The target is the ribosome silencing factor from Bacteria: MTDLSLQPYIDSIVSLLDEKKVEDIRTYFVAETSWMTDYVIVSTIKNSVHAKSVLVQLEQFFHKMDKSDVVYSHPRVTGDPNSGWIILDANSVVVHCLDDDSRNFYNIDALFEKQGNVHYF
The starting binder is a nanobody, its residues numbered sequentially along the chain: QVQLQESGGGLVQAGGSLRLSCAASGTIDFVLAEGWYRQAPGKEREFVAAIRMRGRIKYADSVKGRFTISRDNAKNTVYLQMNSLKPEDTAVYYCAVWTFFALTEDDPDYWGQGTQVTVSS
Every structure here is a computed model, and whether an edit helps, hurts or leaves binding alone is likewise a computed judgment, not a measurement.

Mutant 1: I57F/F101Q/L103K

Does the I57F/F101Q/L103K variant weaken or strengthen the association of the binder with the target?

Result: It is predicted to do neither, so the working design remains the starting binder. I57 is in CDR2 and only grazes the target's W35; F57 does the same. In CDR3, F101 lies against the target's W85, Y106 and I108, and Q101 keeps the first two but loses I108. L103 contacts the target's F112 and makes a backbone hydrogen bond to S34; K103 gives up both for a light touch on L111. Elsewhere, the binder's R54 gains a backbone hydrogen bond to the target's Y72. The contacts do not fully explain why these losses cost nothing overall.

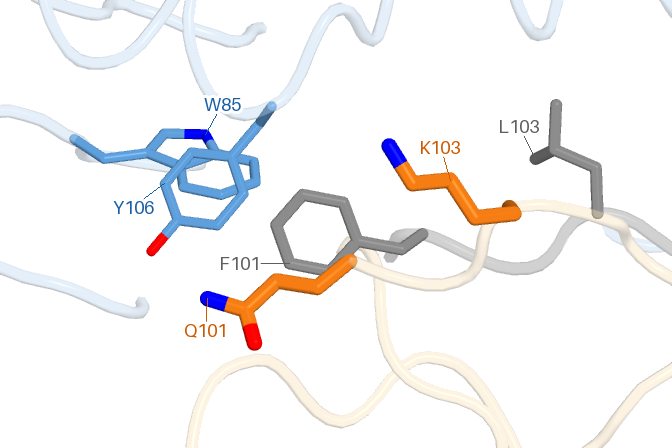
Close-up of F101Q and L103K, with the old binder laid onto the new pose: old side chains gray, new ones orange, and target residues W85 and Y106 blue. Only one of the repeated predictions is pictured each time, with dashes for its possible hydrogen bonds; a bond that most other predictions lack is treated as absent in the text.

Mutant 2: F101Y

Will the target be bound less tightly after F101Y?

Result: Yes, less tightly, according to the prediction, and F101 stays in the working design. This CDR3 residue sits among the target's W85, Y106 and I108. Y101 still meets W85 and Y106 but no longer I108, while the binder's E105 picks up a contact with the target's M36. Tyrosine is phenylalanine plus a polar hydroxyl, which may suit this largely apolar site less well. The lost I108 contact is not a full explanation, since Q101 lost it too, in company with other edits, at no net cost.

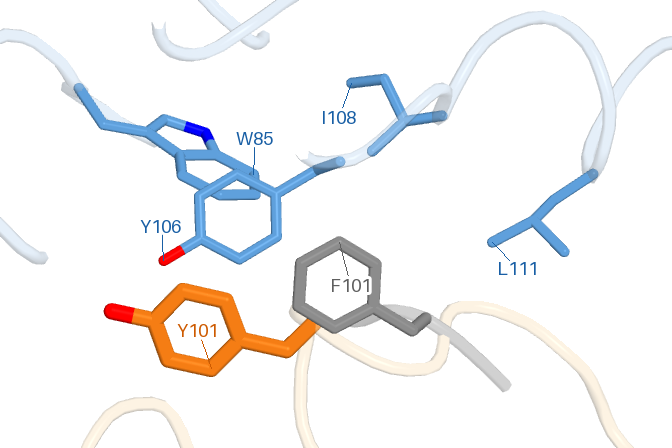
Close-up of F101Y, with target residues W85, Y106, I108 and L111.

Mutant 3: F100Y

How does F100Y look for binding?

Result: Promising: binding is predicted to improve, and Y100 enters the working design. F100, also in CDR3, packs against the target's T78, I87, D89 and V94. Y100 keeps all of these except T78 and adds hydrogen bonds to the target's R76 and D89. The likely reason is polarity: the aromatic ring still covers I87 and V94, while the new hydroxyl gives the charged neighbors a partner that phenylalanine cannot offer.

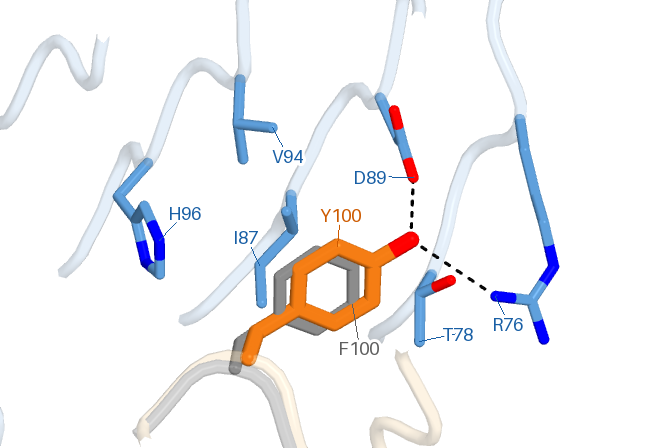
Close-up of F100Y, with target residues R76, T78, I87, D89, V94 and H96.

Mutant 4: M53F

Does the M53F variant bind the target more tightly than the working design does?

Result: No, just as tightly, by prediction; M53 is kept. This CDR2 residue rests on the target's R76, and F53 rests on the same residue. Small gains appear nearby: the binder's R52 hydrogen-bonds to the target's N91, R54 makes a backbone hydrogen bond to Y72, and T104 contacts Q115. One apolar side chain replaces another here with the same direct contact, which probably accounts for the even outcome.

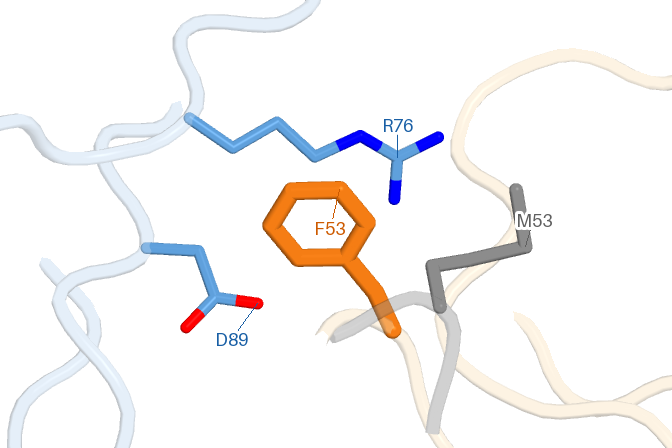
Close-up of M53F, with target residues R76 and D89.

Mutant 5: I51V

Does the I51V variant weaken or strengthen the association of the binder with the target?

Result: Neither, in the prediction, and the working design keeps I51. This CDR2 residue makes only slight contact with the target's W35, and V51 makes the same slight contact. Valine is a little smaller than isoleucine but just as apolar, so a side chain at the margin of the interface probably has little to lose.

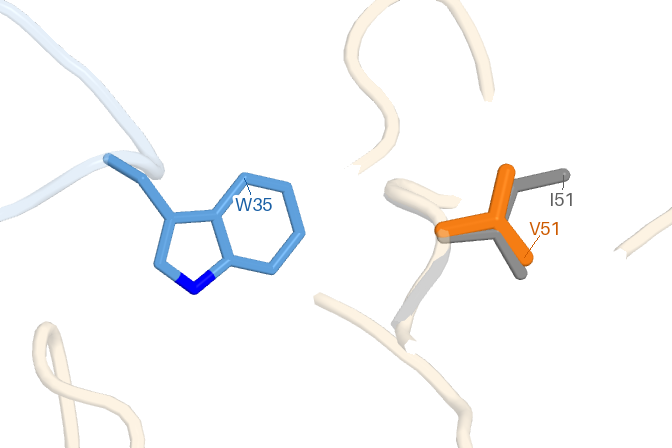
Close-up of I51V, with target residue W35.

Mutant 6: R54Y/R56P/F101D

Will the target be bound less tightly after R54Y/R56P/F101D?

Result: Yes, far less tightly, the prediction says, and none of the three edits is carried forward. In CDR2, R56 forms a salt bridge with the target's D38, hydrogen-bonds to N91, S92 and the backbone of W35, and packs along W35, M36 and T37. P56 retains only a contact with N91. R54 trades its hydrogen bond to the backbone of H74 for Y54's contact with R76, keeping Y72. In CDR3, D101 holds on to W85 but loses I108 and L111. A charge among apolar residues and the missing arginine at 56 are both plausible causes, but this mutant cannot separate them.

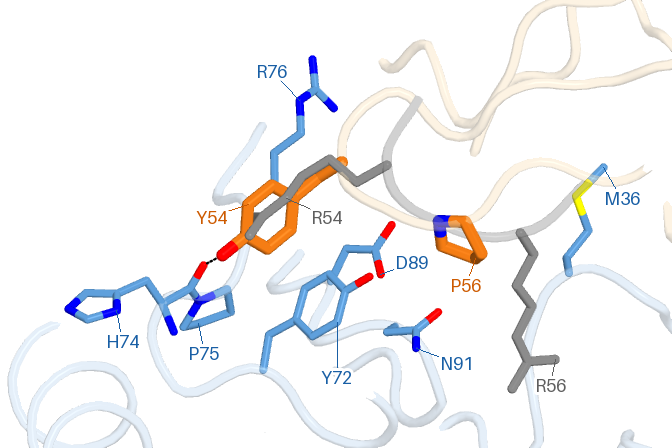
Close-up of R54Y and R56P, with target residues M36, Y72, H74, P75, R76, D89 and N91.

Mutant 7: E105T

How does E105T look for binding?

Result: Unremarkable, with predicted binding unchanged, so E105 stays. E105, near the end of CDR3, only brushes the target's W35, whereas T105 packs against it. The neighboring T104 also gains a contact with the target's Q115, but the binder's F30 loses one with G79. These modest gains and losses may simply offset each other; the negative charge at 105 does not appear essential in this context.

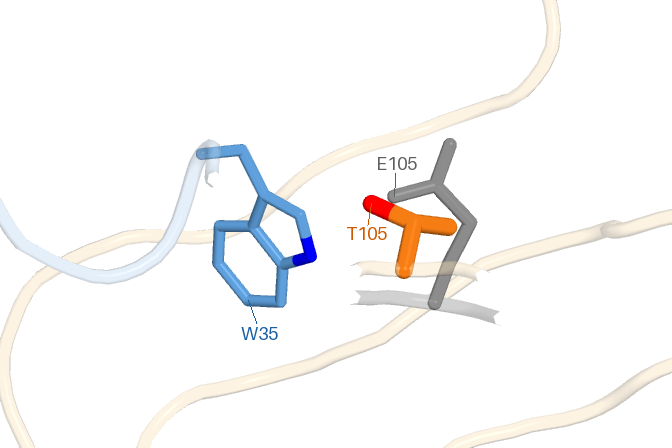
Close-up of E105T, with target residue W35.

Mutant 8: R56I

Does the R56I variant bind the target more tightly than the working design does?

Result: No, less tightly, as predicted, and R56 is retained. The change is a single edit, so the effect belongs to position 56. The arginine's salt bridge with the target's D38 disappears, along with its hydrogen bonds to N91, S92 and the backbone of W35 and its packing on W35, M36 and T37. I56 contacts Y72 and N91 instead. The binder's R52 shifts some contact from W35 to N91, and E105 now packs on W35. An uncharged, apolar side chain cannot answer the negative charge of D38, which probably explains much of the loss.

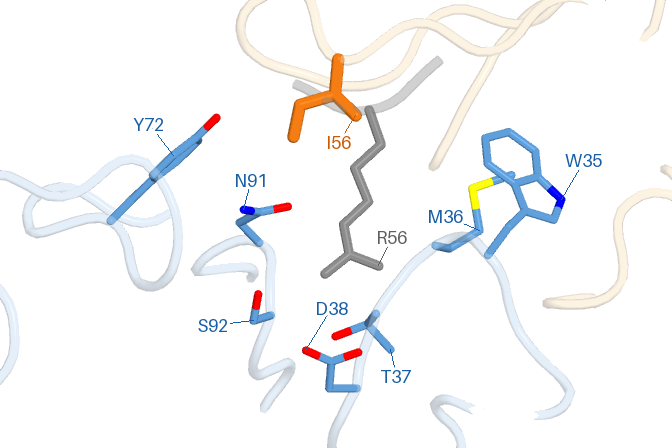
Close-up of R56I, with target residues W35, M36, T37, D38, Y72, N91 and S92.

Mutant 9: R54K/R56N/Y100F

Does the R54K/R56N/Y100F variant weaken or strengthen the association of the binder with the target?

Result: It weakens it, and by a large margin in the prediction; the working design is unchanged. K54 preserves R54's contact with the target's Y72 and its hydrogen bond to the backbone of H74, and adds R76. N56, however, keeps none of R56's contacts and makes only a hydrogen bond to Y72. F100 still packs on I87, D89 and V94 but lacks Y100's hydrogen bonds to R76 and D89. The lost charge at 56 and lost hydroxyl at 100 are the likelier causes, though their shares cannot be told apart here.

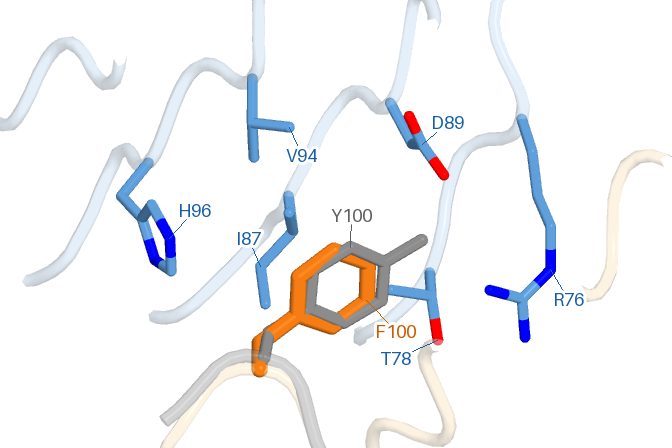
Close-up of Y100F, with target residues R76, T78, I87, D89, V94 and H96.

Mutant 10: M53F/R54G/F101L

Will the target be bound less tightly after M53F/R54G/F101L?

Result: No, more tightly, by prediction, and all three edits join the working design. M53 touches only the target's R76, while F53 reaches Y72, R76 and D89. G54 loses R54's side-chain hydrogen bond to the backbone of H74 but makes a backbone hydrogen bond to Y72. L101 keeps all of F101's partners: W85, I108 and L111. The broader contact of F53 may contribute, but M53F alone was neutral earlier, so the gain belongs to the set rather than to any one edit.

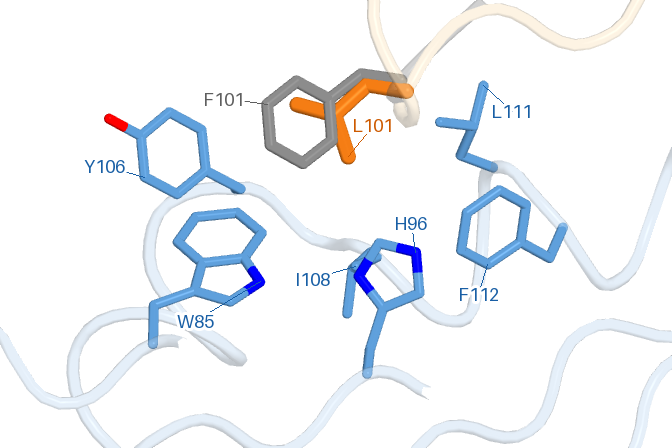
Close-up of F101L, with target residues W85, H96, Y106, I108, L111 and F112.

Mutant 11: L32N

How does L32N look for binding?

Result: Promising: predicted binding improves, and N32 is carried forward. L32, in CDR1, packs on the target's M36; N32 only skims M36 and D89. The gains lie elsewhere, where the binder's R56 now packs on M36 and T37 and forms its salt bridge with D38. Against that, R56 loses a hydrogen bond to the backbone of M36, R52 loses one to the backbone of N91, and F53 drops its contact with D89. The restored charge pairing with D38 may be what tips the balance, although the contacts do not show how N32 brings it about.

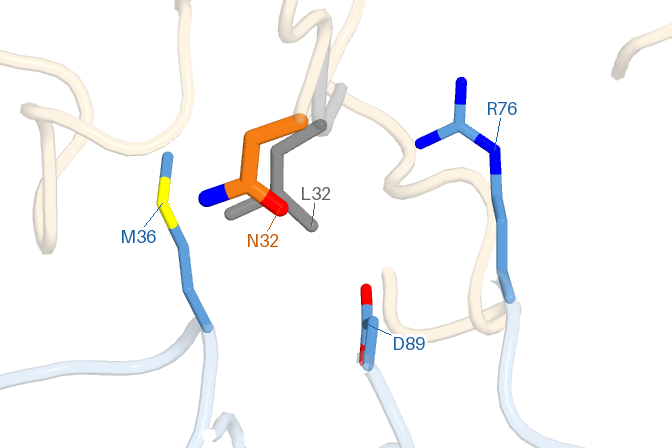
Close-up of L32N, with target residues M36, R76 and D89.

Mutant 12: F30G/N32F/T104S

Does the F30G/N32F/T104S variant bind the target more tightly than the working design does?

Result: No, less tightly, in the prediction, and all three edits are dropped. In CDR1, F30 covers the target's T78, G79, W85 and I87; G30 has no lasting contact. F32 gains packing on M36, T37 and V94, where N32 had only light touches. In CDR3, S104 grazes just Q115, while T104 also brushed four residues from T33 to M36. The binder's E105 loses its hydrogen bond to W35 as well. Glycine has no side chain with which to replace the phenylalanine's apolar surface, a probable cost, but the edits were not tested apart.

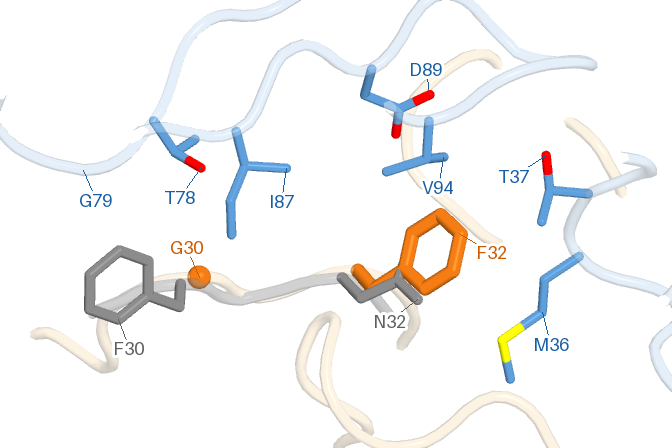
Close-up of F30G and N32F, with target residues M36, T37, T78, G79, I87, D89 and V94.

Mutant 13: K58R

Does the K58R variant weaken or strengthen the association of the binder with the target?

Result: It is predicted to weaken it, and K58 stays. Both the CDR2 lysine and its replacement pack on the target's W35, and both are positively charged. The differences are elsewhere: the binder's R56 loses a hydrogen bond to N91, L103 a contact with V30, and E105 its hydrogen bond to W35, while A33 gains W35 and R52 gains the backbone of N91. Arginine's larger size may disturb the surroundings, but the contacts do not establish this.

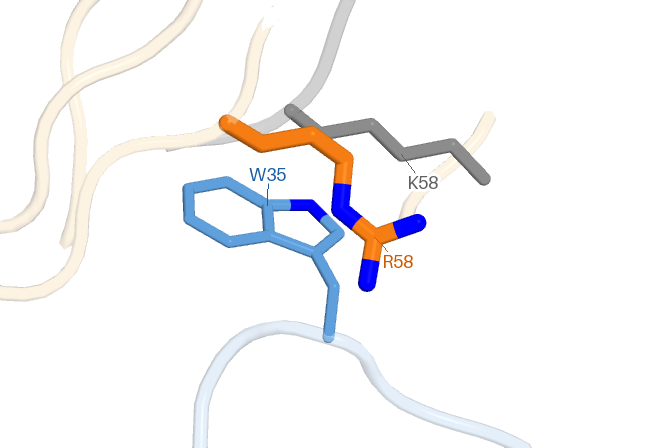
Close-up of K58R, with target residue W35.

Mutant 14: E34M

Will the target be bound less tightly after E34M?

Result: No, equally tightly, as far as the prediction goes, and E34 remains. This CDR1 residue has no lasting contact with the target, and neither does M34. Two side effects appear: the binder's R56 loses its hydrogen bond to N91, and the binder's R71 ends up near the target's R76, a pairing of like charges. Neither translates into a predicted change. An edit away from the interface probably has little direct influence.

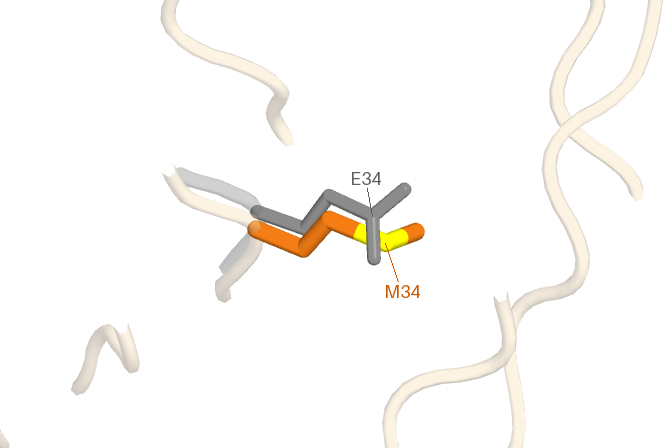
Close-up of E34M; no target residue is close enough to be drawn.

Mutant 15: I28L/I51V/D106N

How does I28L/I51V/D106N look for binding?

Result: Unremarkable, with binding predicted to be unchanged; the working design keeps its original residues. L28, in CDR1, gains a backbone hydrogen bond to the target's R76, and its neighbor D29 gains one to T78. V51 touches W35 as faintly as I51 did, matching the earlier test of that edit alone. Position 106, in CDR3, lacks target contact with either aspartate or asparagine. Why the two new backbone hydrogen bonds bring no predicted benefit is not clear from the contacts.

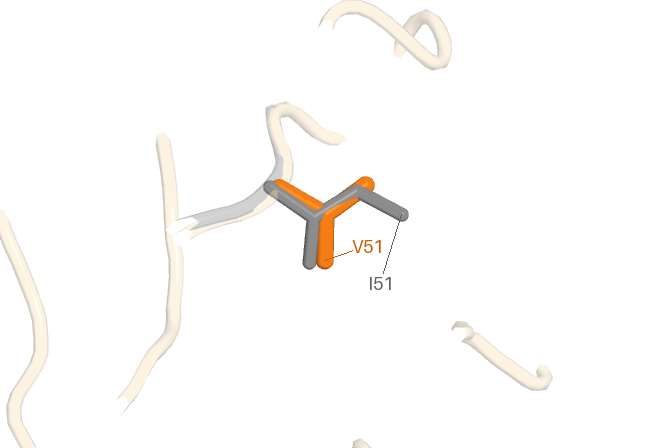
Close-up of I51V; no target residue is close enough to be drawn.

Mutant 16: R52T

Does the R52T variant bind the target more tightly than the working design does?

Result: No, just as tightly, the prediction suggests, and R52 is kept. In CDR2, R52 packs on the target's W35 and M36, hydrogen-bonds to the backbone of M36 and forms a salt bridge with D89. T52 retains only the packing. Losing a charge pair without a predicted penalty is surprising, and the contacts offer no clear explanation. It does show that a salt bridge in a model is not automatically decisive.

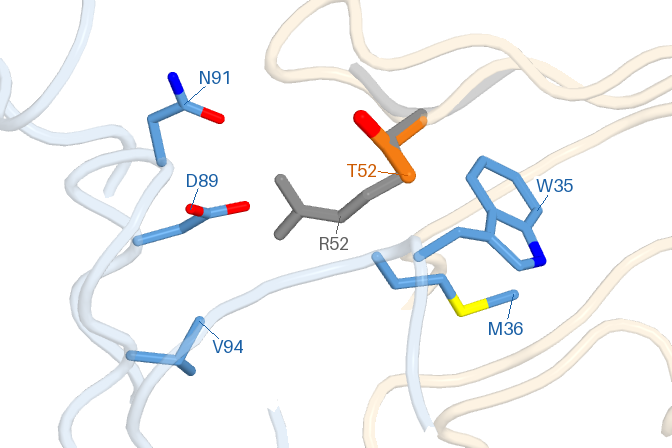
Close-up of R52T, with target residues W35, M36, D89, N91 and V94.

Mutant 17: Y100F

Does the Y100F variant weaken or strengthen the association of the binder with the target?

Result: It weakens it, by prediction, and Y100 is retained. F100 packs more widely than Y100, adding the target's T78 and H96 to I87, D89 and V94, but loses the hydrogen bonds to R76 and D89. The binder's L101 also loses contact with I108 and L111. As a single edit, this mirrors the earlier gain from F100Y: the hydroxyl's polar contacts appear to be worth more than the extra apolar packing.

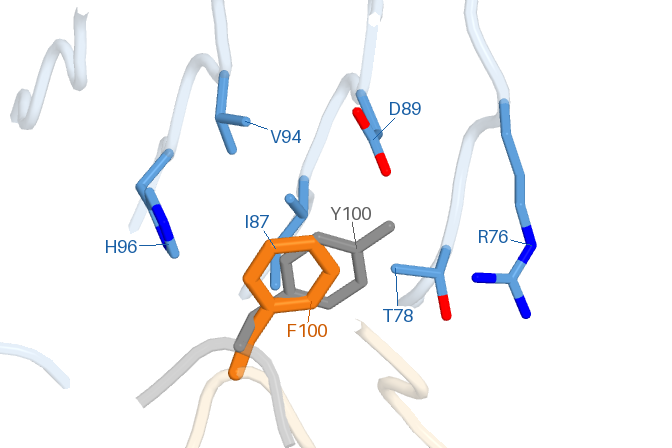
Close-up of Y100F, with target residues R76, T78, I87, D89, V94 and H96.

Mutant 18: L103W

Will the target be bound less tightly after L103W?

Result: Yes, less tightly, the prediction indicates, and L103 stays. In CDR3, L103 packs on the target's V30, F112 and Q115 and makes a backbone hydrogen bond to S34. W103 keeps F112 and gains M36, T37 and V94, but loses the rest. The binder's L101 also drops I108, and E105 loses its hydrogen bond to W35. Tryptophan is much bulkier than leucine, so it probably fits this spot only by displacing useful contacts.

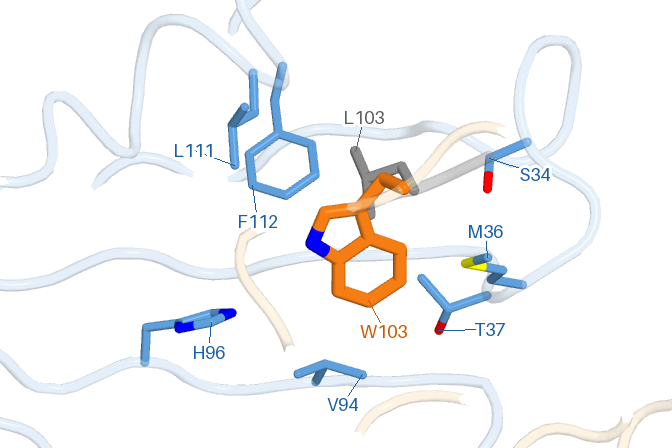
Close-up of L103W, with target residues S34, M36, T37, V94, H96, L111 and F112.

What this target wants from a binder

The best design overall carries L32N, M53F, R54G, F100Y and F101L, and is predicted to bind far better than the starting nanobody: QVQLQESGGGLVQAGGSLRLSCAASGTIDFVNAEGWYRQAPGKEREFVAAIRFGGRIKYADSVKGRFTISRDNAKNTVYLQMNSLKPEDTAVYYCAVWTYLALTEDDPDYWGQGTQVTVSS

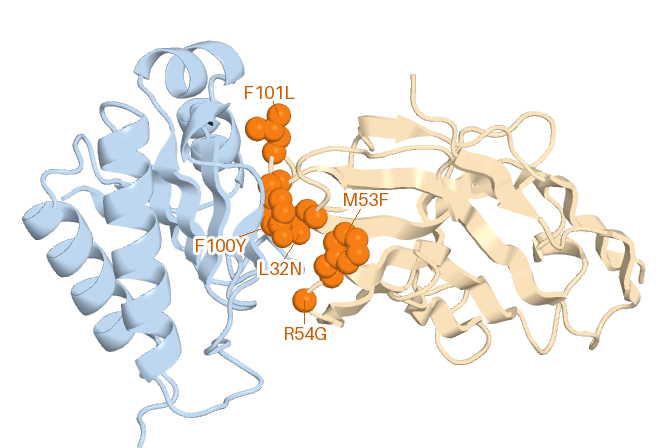
The whole final complex, target pale blue and binder pale orange, with the side chains that differ from the start as orange spheres.

The predictions favor a binder that combines apolar packing with a few well-placed polar groups. Position 100 gives the clearest lesson: tyrosine covers I87 and V94 while hydrogen-bonding to R76 and D89, and phenylalanine is worse in both directions of the test. Position 56 favors arginine, which pairs with D38 and lies along W35 to T37. Isoleucine alone is worse there, and proline and asparagine appear only in mutants that fall far behind.

Position 101 favors an apolar side chain against W85, I108 and L111. Leucine belongs to a winning set, tyrosine alone is worse, and aspartate sits in a much weaker mutant, though glutamine was tolerated in one combination. Leucine is the safer choice at 103, where tryptophan costs binding, even if lysine once passed alongside other edits. Phenylalanine at 30 offers broad apolar contact, but its value was tested only in a combined edit. Lysine is preferred to arginine at 58, for reasons the contacts leave open.

Asparagine at 32 is favored over leucine. F53 and G54 succeed together with L101, so their separate worth is unsettled. Positions 34, 51, 52 and 105 tolerated the single edits tried, which makes them less pressing places to look for gains. The main things to avoid are removing the positive charge at 56, removing the hydroxyl at 100, and forcing bulk into 103.